A lysine stands out on the target, a Bacteroidota protein annotated as polyketide cyclase / dehydrase and lipid transport. It projects from a helix lined with phenylalanines and a leucine, offering a binder both a long hydrocarbon stem to lean against and a charged tip to pair with.

Target sequence: MENENNVVFTKIEIQATPEQVWNVLTDWNMLKEWSSSFIGISVSKPVKGEKFVSYFKNPLSSGNIALEHICTEYEEGVKFGWSGDIIGKIKDHHVYSLEPTPSGTTLFKQEDGLHGPHSKFFNFLAEHKMTAMYKRFNKELKIRVESIYLKY

The starting design, a 68-residue minibinder: DPDLREMRRLRRRIMRLGRRALRRMLQDESDLFTPEEWRILGLALDAFQEFDRVAARYEARTGIRIPR

Predicted starting complex, target first:
Amino acid sequence: MENENNVVFTKIEIQATPEQVWNVLTDWNMLKEWSSSFIGISVSKPVKGEKFVSYFKNPLSSGNIALEHICTEYEEGVKFGWSGDIIGKIKDHHVYSLEPTPSGTTLFKQEDGLHGPHSKFFNFLAEHKMTAMYKRFNKELKIRVESIYLKY
Amino acid sequence: DPDLREMRRLRRRIMRLGRRALRRMLQDESDLFTPEEWRILGLALDAFQEFDRVAARYEARTGIRIPR
């Protein structure tokens, strides 16, 4: 699945190898210890083409939000993506990807967007909020990974 | 033409709902959309669906295409 319709793109450099970043990112049971938003998934390992549930902290209550997705990409150490129903016939396609840098660190990237009827309107409305949410996740992941692997 | 007038009214409503939602969503206090933001998005979706229905009726009656 191509991401050419996505409208949200974030990136952050993490002072760790792609393998080290991936190990932290995909340690789903520990996710809630460092992430203020994405706190777990319903499976031990996502499988491309199969359904899973993601869990998010609800900032407006003590409960969690459960969102059903289909895994669109899962390549160990490289990328994890999913798609889910958002509103009406509109779906998202969210991808985490890891790119090694020439210095051996990792560029952690996120992309996302809404797709379907009238999605351009809804993308325009949601873009800033989605960007802000994903930048916060990026910083939290960086802090966690570097706390484990970068001792100085 | 009454269908064209209705489509113009719906487009204005959609744009007003969009401005209202955008103002709320530019706040950076919440990790997900708030209940009020969801309500406004839902109203916008309803207005789009009504627009599409009226546009289809106009196209069927006149043969003139309405861009979506």
């Amino acid at each position: 699945m191509e991401n050419e319709n996505n409208v949200v793109f974030t990136k952050i450099e993490i002072q760790a190898t792609p393998e080290q970043v991936w190990n932290v990112l995909t340690d789903w049971n520990m996710l809630k210890e460092w992430s203020s938003s994405f706190i777990g998934i319903s499976v031990s390992k996502p499988v491309k083409g199969e359904k899973f549930v993601s869990y998010f902290k609800n900032p407006l209550s003590s409960g969690n939000i459960a969102l059903e997705h289909i895994c669109t990409e899962y390549e160990e150490g490289v990328k994890f993506g999913w798609s889910g129903d958002i509103i009406g016939k509109i779906k998202d396609h969210h991808v985490y990807s890891l790119e090694p840098t020439p210095s051996g660190t990792t560029l952690f990237k996120q992309e996302d967007g809404l797709h379907g009827p009238h999605s351009k309107f809804f993308n325009f409305l949601a873009e800033h909020k989605m960007t802000a949410m994903y930048k916060r996740f990026n910083k939290e992941l960086k802090i966690r990974v570097e706390s484990i692997y970068l001792k100085y | 033409d009454p269908d064209l007038r209705e489509m113009r009214r719906l487009r204005r409503r959609i744009m007003r709902l969009g401005r209202r939602a955008l103002r709320r969503m530019l706040q950076d206090e919440s990790d997900l959309f708030t209940p009020e933001e969801w309500r406004i998005l839902g109203l916008a979706l309803d207005a789009f669906q009504e627009f599409d229905r009226v546009a289809a009726r106009y196209e069927a009656r006149t043969g003139i295409r309405i861009p979506r």

The binder meets this site with two helices and the loop between them. Helix 1 lies along the target's Phe121, Phe124, Leu125 and His128, while the loop curls around that lysine, Lys129. Helix 2 forms a salt bridge to it and covers the target's Ile86, Ile87, His118 and Phe122.

All structures and binding outcomes here are computational predictions, not experimental observations. Each trial alters the best design so far, called the template, and is compared with it.

## Trial 1: M25I

The change M25I, in helix 1, is predicted to improve binding. The binder's Met25 rests against the target's Leu125, and isoleucine keeps that contact while also reaching Lys129. In the binder's loop, Ser30 gains a backbone hydrogen bond to Lys129 and Asp31 meets the target's Met133, although Ala44 in helix 2 loses touch with Phe122. The shorter, branched side chain may help seat the loop around the lysine. Ile25 joins the template.

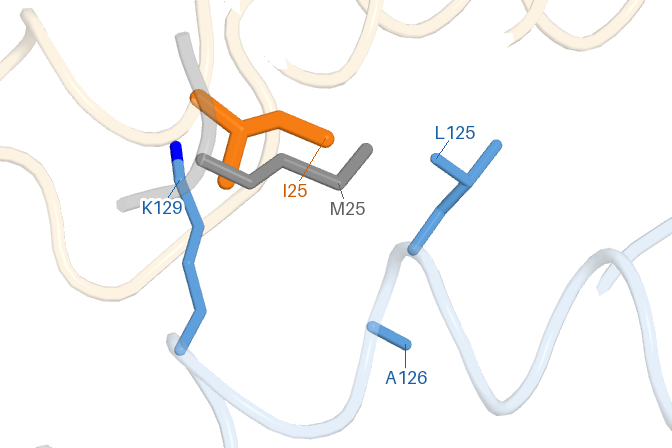
M25I, with the old side chain in gray, the new one in orange, and the target's Leu125, Ala126 and Lys129 in blue. Each close-up shows one of several predicted models, with close polar atoms joined by dashes; the description keeps to bonds found in a majority of the models.

## Trial 2: F33L/E37Y

Predicted affinity falls sharply with F33L/E37Y. In the loop, Phe33 touches the target's Ala126 and Lys129, but the smaller leucine reaches only Lys129. In helix 2, Tyr37 trades glutamate's salt bridge with Lys129 for a hydrogen bond to the backbone of the target's Leu125. The binder's Asp28 also loses its salt bridge to the lysine. Thinner packing and lost charge pairing could both contribute, and neither change is kept.

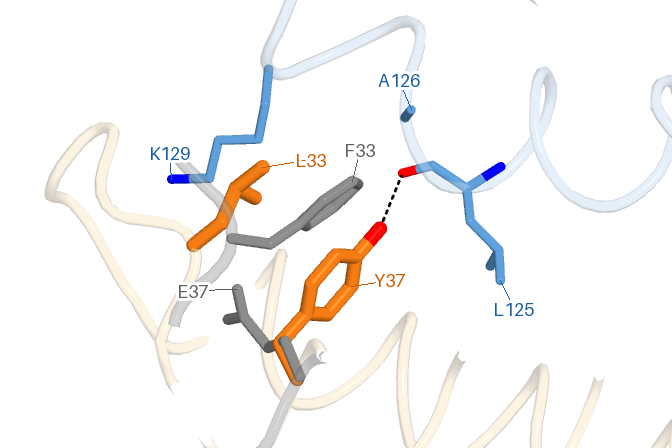
F33L/E37Y beside the target's Leu125, Ala126 and Lys129.

## Trial 3: D31M/F48Y

D31M/F48Y performs about as well as the template in silico. Methionine at loop position 31 replaces a salt bridge to the target's Arg136 with packing against the same residue, and stays in contact with Met133. In helix 2, Tyr48 covers the target's His118, Phe121 and Phe122 just as phenylalanine does. Unless the two effects cancel, the salt bridge seems replaceable and the ring tolerates a hydroxyl. The template stays as it is.

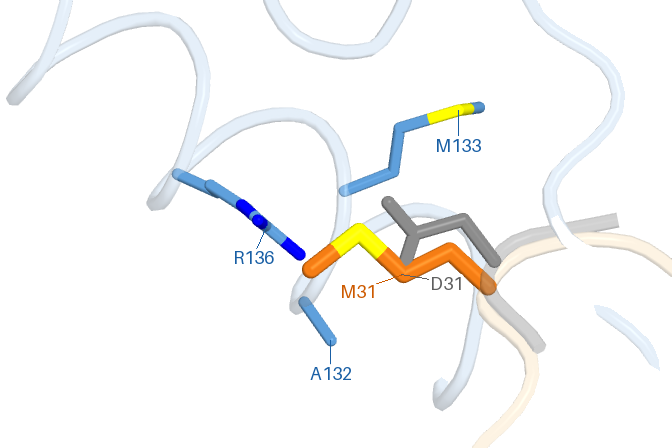
D31M with the target's Ala132, Met133 and Arg136.

## Trial 4: I14L/A21N

The helix 1 pair I14L/A21N is predicted to impair binding severely. Ile14 sits against the target's Phe121, which the differently branched leucine only grazes. Asn21 keeps alanine's contact with the target's Leu125, but the binder's neighboring Leu22 loses its own. A poorer fit at position 14 or a polar amide against a greasy leucine could each explain the drop. Both changes are discarded.

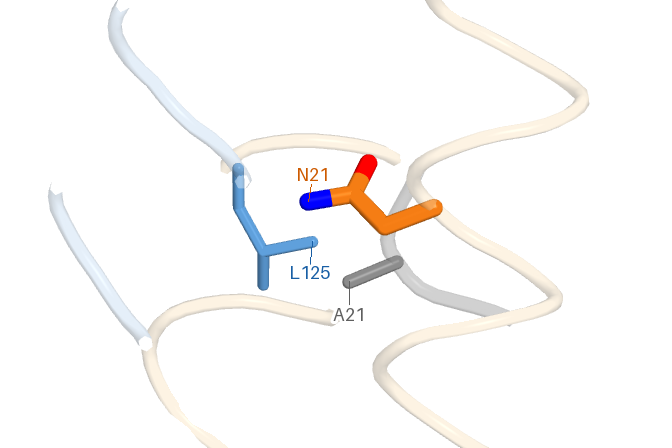
A21N next to the target's Leu125.

## Trial 5: G42N

With G42N, in helix 2, predicted affinity rises. Glycine and asparagine alike only brush the target's Ile87, so the contacts do not explain the gain. One possibility is that replacing a flexible glycine steadies the helix. Asn42 is carried forward.

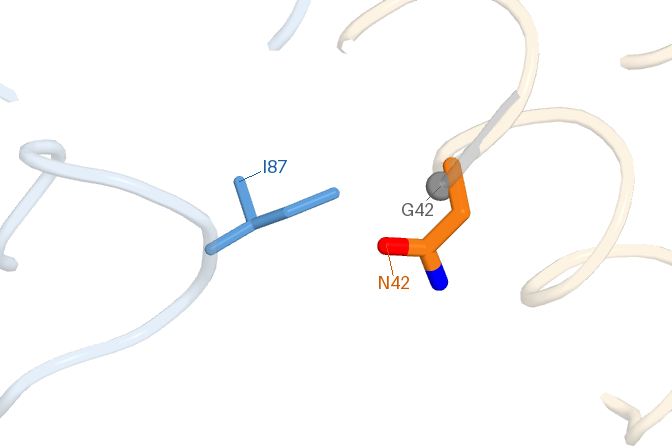
G42N near the target's Ile87.

## Trial 6: A21Y/F48L

A21Y/F48L underperforms the template in silico by a wide margin. Tyr21 stays against the target's Leu125 and adds a hydrogen bond to its backbone, but further along helix 1, Ile25 comes away from Leu125 and Leu26 from the target's His128. Leu48 keeps the partners that phenylalanine has, without the flat aromatic face. The bulky tyrosine may displace helix 1, and the leucine may fill its site less well. Despite some new loop contacts, the pair is dropped.

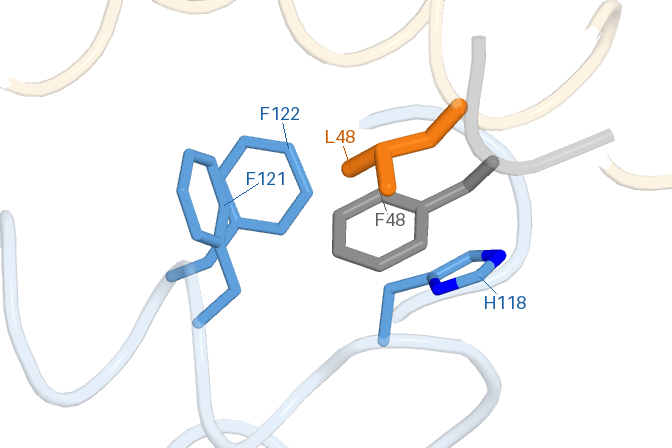
F48L among the target's His118, Phe121 and Phe122.

## Trial 7: E37H

E37H leaves predicted affinity about level. Histidine gives up the salt bridge to the target's Lys129 and hardly reaches it, and the binder's Leu32 loses its backbone hydrogen bond there too. Meanwhile, the binder's Phe33 and Trp38 pick up the target's Met130 and Ile86, respectively, which may compensate. This salt bridge appears dispensable, but with nothing gained the template retains Glu37.

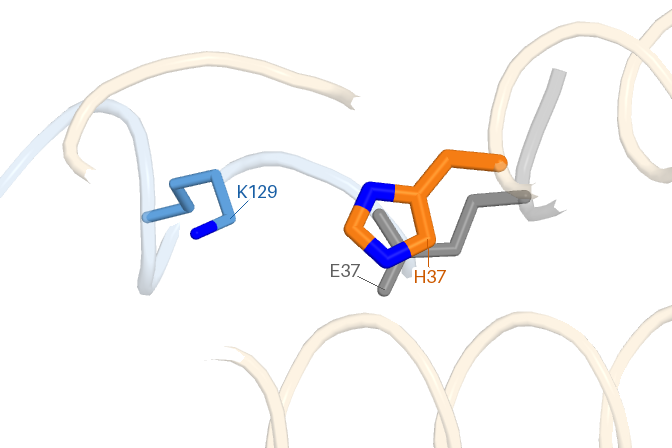
E37H alongside the target's Lys129.

## Trial 8: N42K/F48V

Combining N42K/F48V in helix 2 makes predicted affinity fall steeply. Where Asn42 brushes the target's Ile87, lysine finds no lasting partner. Val48 still touches the target's His118 but falls short of Phe121 and Phe122. Uncovering those rings is a plausible cause, though a cost from the added positive charge cannot be separated out. The template is unchanged.

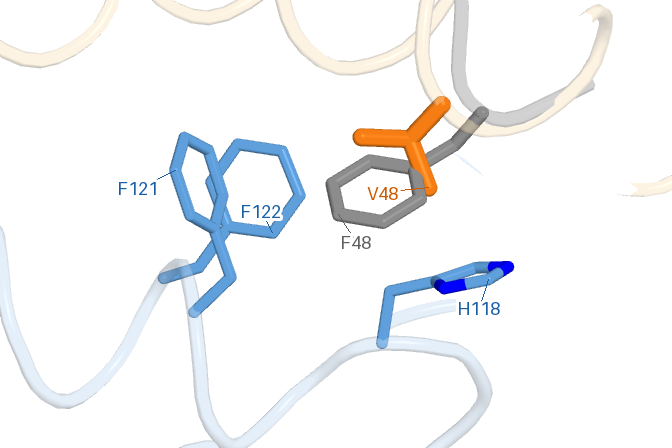
F48V with the target's His118, Phe121 and Phe122.

## Trial 9: D28Y

The loop change D28Y is predicted to make little difference to binding. Asp28 forms a salt bridge with the target's Lys129, whereas tyrosine makes no persistent contact with the target. Exposed charge pairs often contribute little because water solvates the separated charges well, and that may be the case here. Asp28 stays.

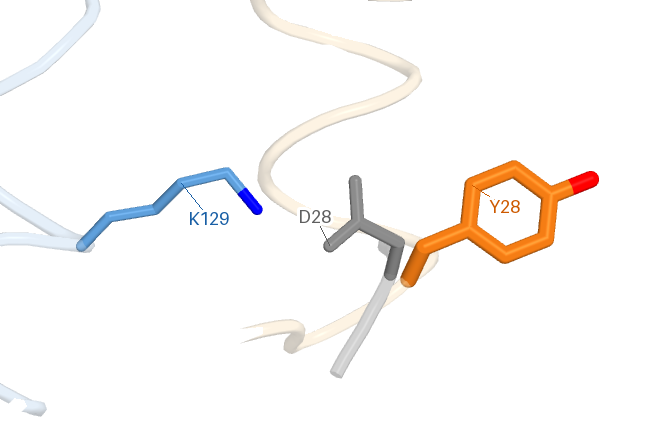
D28Y and the target's Lys129.

## Trial 10: F33W

F33W, also in the loop, is predicted to impair binding greatly. Tryptophan touches the target's Ala126 and Lys129, as phenylalanine does. Elsewhere, the binder's Asp31 gains the target's Ala132 and Leu26 loses His128. These modest shifts do not account for so large a drop, but the bigger ring may wedge the loop and the end of helix 1 out of position. The template keeps Phe33.

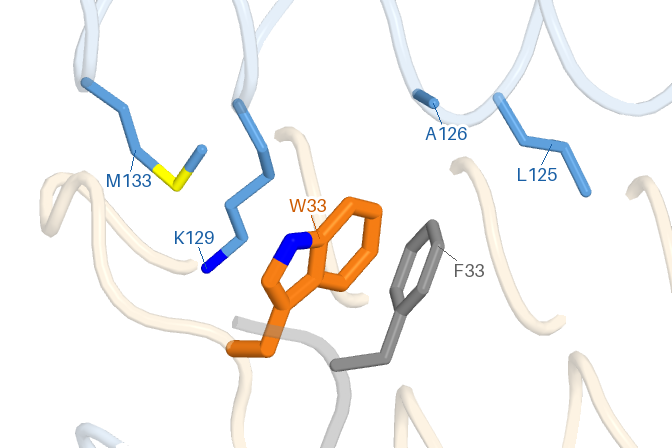
F33W amid the target's Leu125, Ala126, Lys129 and Met133.

## Trial 11: S30A/L45Y

S30A/L45Y outperforms the template in silico. Loop position 30 bonds to the target's Lys129 through its backbone, so alanine preserves the link. In helix 2, Tyr45 keeps leucine's contacts with the target's Ile87, Gly88 and Phe122, extends to Ile90, and forms a hydrogen bond to the backbone of Lys89. The binder's Trp38 and Ala44 also gain packing.

Tyrosine seems suited to a hydrophobic patch with exposed backbone at its edge, although this trial alone cannot divide the credit. Both changes enter the template.

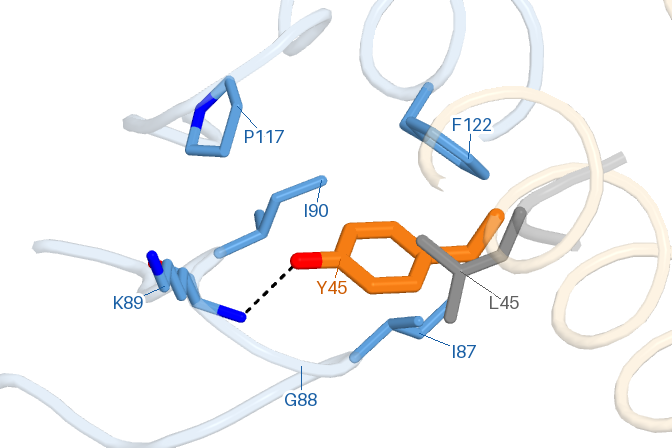
L45Y with the target's Ile87, Gly88, Lys89, Ile90 and Phe122.

## Trial 12: L22R/E37H

Predicted affinity holds roughly steady with L22R/E37H. In helix 1, Leu22 lies against the target's Phe124 and Leu125. Arginine lets go of Leu125 but stays on Phe124 and forms a hydrogen bond to its backbone. His37 again scarcely reaches the target's Lys129, and the salt bridges from binder positions 28 and 37 both disappear. The new hydrogen bond and fresh loop contacts may offset these losses. Neither change is adopted.

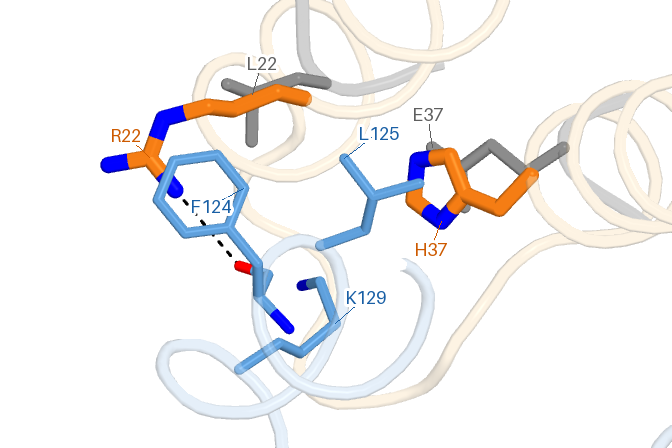
L22R/E37H beside the target's Phe124, Leu125 and Lys129.

## Trial 13: Y45F

Y45F underperforms in silico. Phenylalanine retains the contacts with the target's Ile87, Gly88, Ile90 and Phe122, but cannot form the hydrogen bond to the Lys89 backbone. Because only a hydroxyl is removed, this is good evidence that the bond contributes to predicted binding. Tyr45 remains in the template.

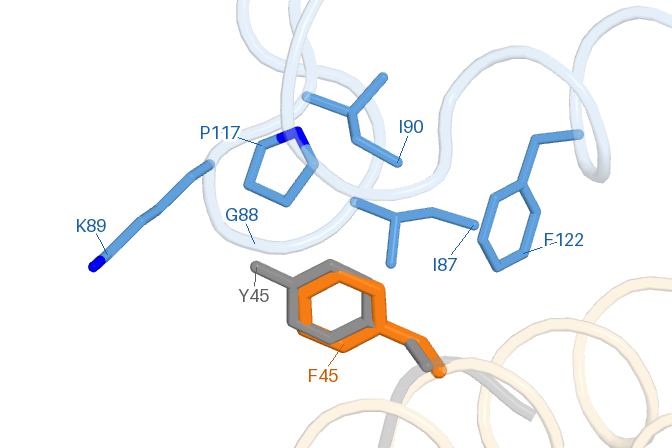
Y45F near the target's Ile87, Gly88, Lys89, Ile90 and Phe122.

## Trial 14: F48L

On its own, F48L is predicted to impair binding. Leucine still meets the target's His118, Phe121 and Phe122, while the binder's nearby Ala44 slips off Phe122. An aromatic ring probably fits this cluster of rings better, consistent with tyrosine being tolerated in trial 3. The loss is milder than in trial 6, suggesting that A21Y adds a cost there, though the templates differ. Phe48 is retained.

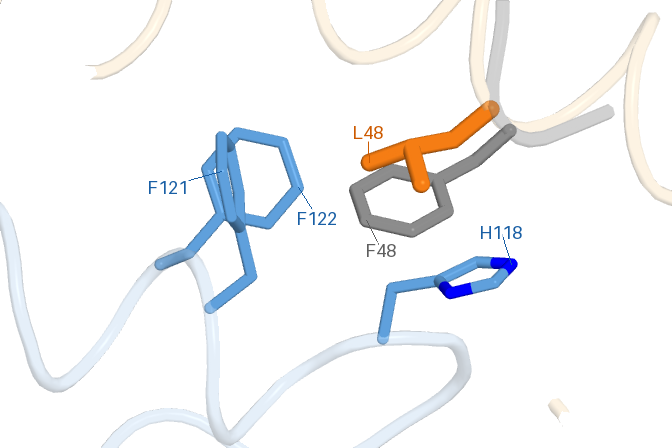
F48L facing the target's His118, Phe121 and Phe122.

## Trial 15: L41M

L41M, in helix 2, roughly matches the template in silico. Leu41 touches the target's Ile87, Phe122 and Leu125, whereas methionine keeps only Leu125. The binder's Asp31 also shifts its packing from the target's Met133 to Arg136. The contacts do not explain why the lost packing costs so little. The template continues with Leu41.

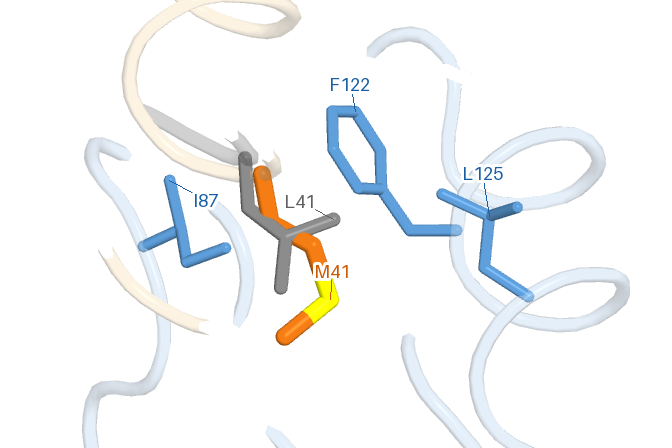
L41M with the target's Ile87, Phe122 and Leu125.

## Trial 16: L32I/E37V

For L32I/E37V, predicted affinity rises. Leu32 leans on the target's Ile65 and Met133, while Ile32 turns to Pro59 and Leu60 in a target loop and keeps its backbone hydrogen bond to Lys129. Val37 has no stable target contact, and the binder's Asp28 exchanges its salt bridge with Lys129 for a backbone hydrogen bond. The binder's Ala30 and Phe33 gain the target's Leu60 and Met130, respectively.

The loop seems to settle into a fit that outweighs the lost salt bridges, though neither change is tested alone. Both are kept.

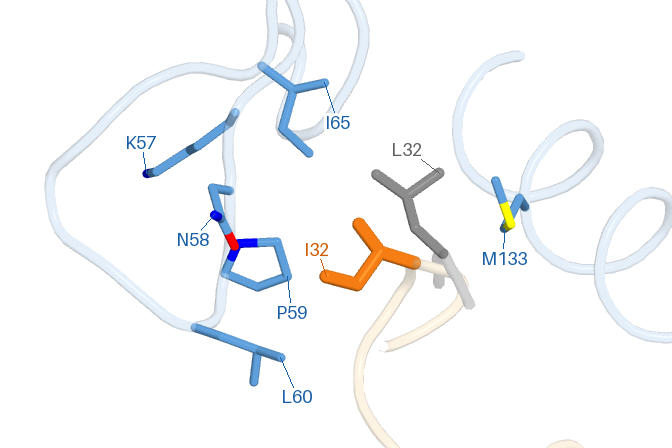
L32I with the target's Pro59, Leu60, Ile65 and Met133.

## The final design

The best design overall carries M25I/S30A/L32I/E37V/G42N/L45Y. It far outperforms the starting design in silico, and its interface is predicted with confidence.

Final sequence: DPDLREMRRLRRRIMRLGRRALRRILQDEADIFTPEVWRILNLAYDAFQEFDRVAARYEARTGIRIPR

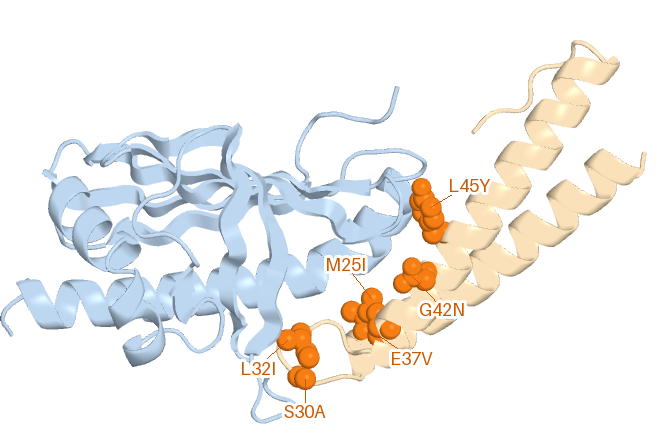
The final complex, with the target in pale blue, the binder in pale orange, and side chains that differ from the start as orange spheres.

## What this target wants

The predictions favor a binder loop that holds the target's Lys129 through backbone hydrogen bonds, here from positions 28, 30 and 32, with hydrophobic side chains around it. Isoleucine is preferred to methionine at binder position 25. Phenylalanine suits position 33, where tryptophan fares much worse, as does a pair of changes that includes leucine. Salt bridges to the lysine appear optional, and Ile32 with Val37 is favored without them.

On helix 2, the predictions favor tyrosine at position 45, with its ring against the target's Ile87, Ile90 and Phe122 and its hydroxyl reaching the Lys89 backbone. They also favor an aromatic ring at binder position 48, facing the target's His118, Phe121 and Phe122, so smaller aliphatic side chains are best avoided there. Asparagine is preferred to glycine at position 42, for reasons that remain unclear.

On helix 1, the safer choices are Ile14 against the target's Phe121 and a small Ala21 near its Leu125. Designs with larger, more polar residues at position 21 are predicted to bind far less well, although each also carries a second change.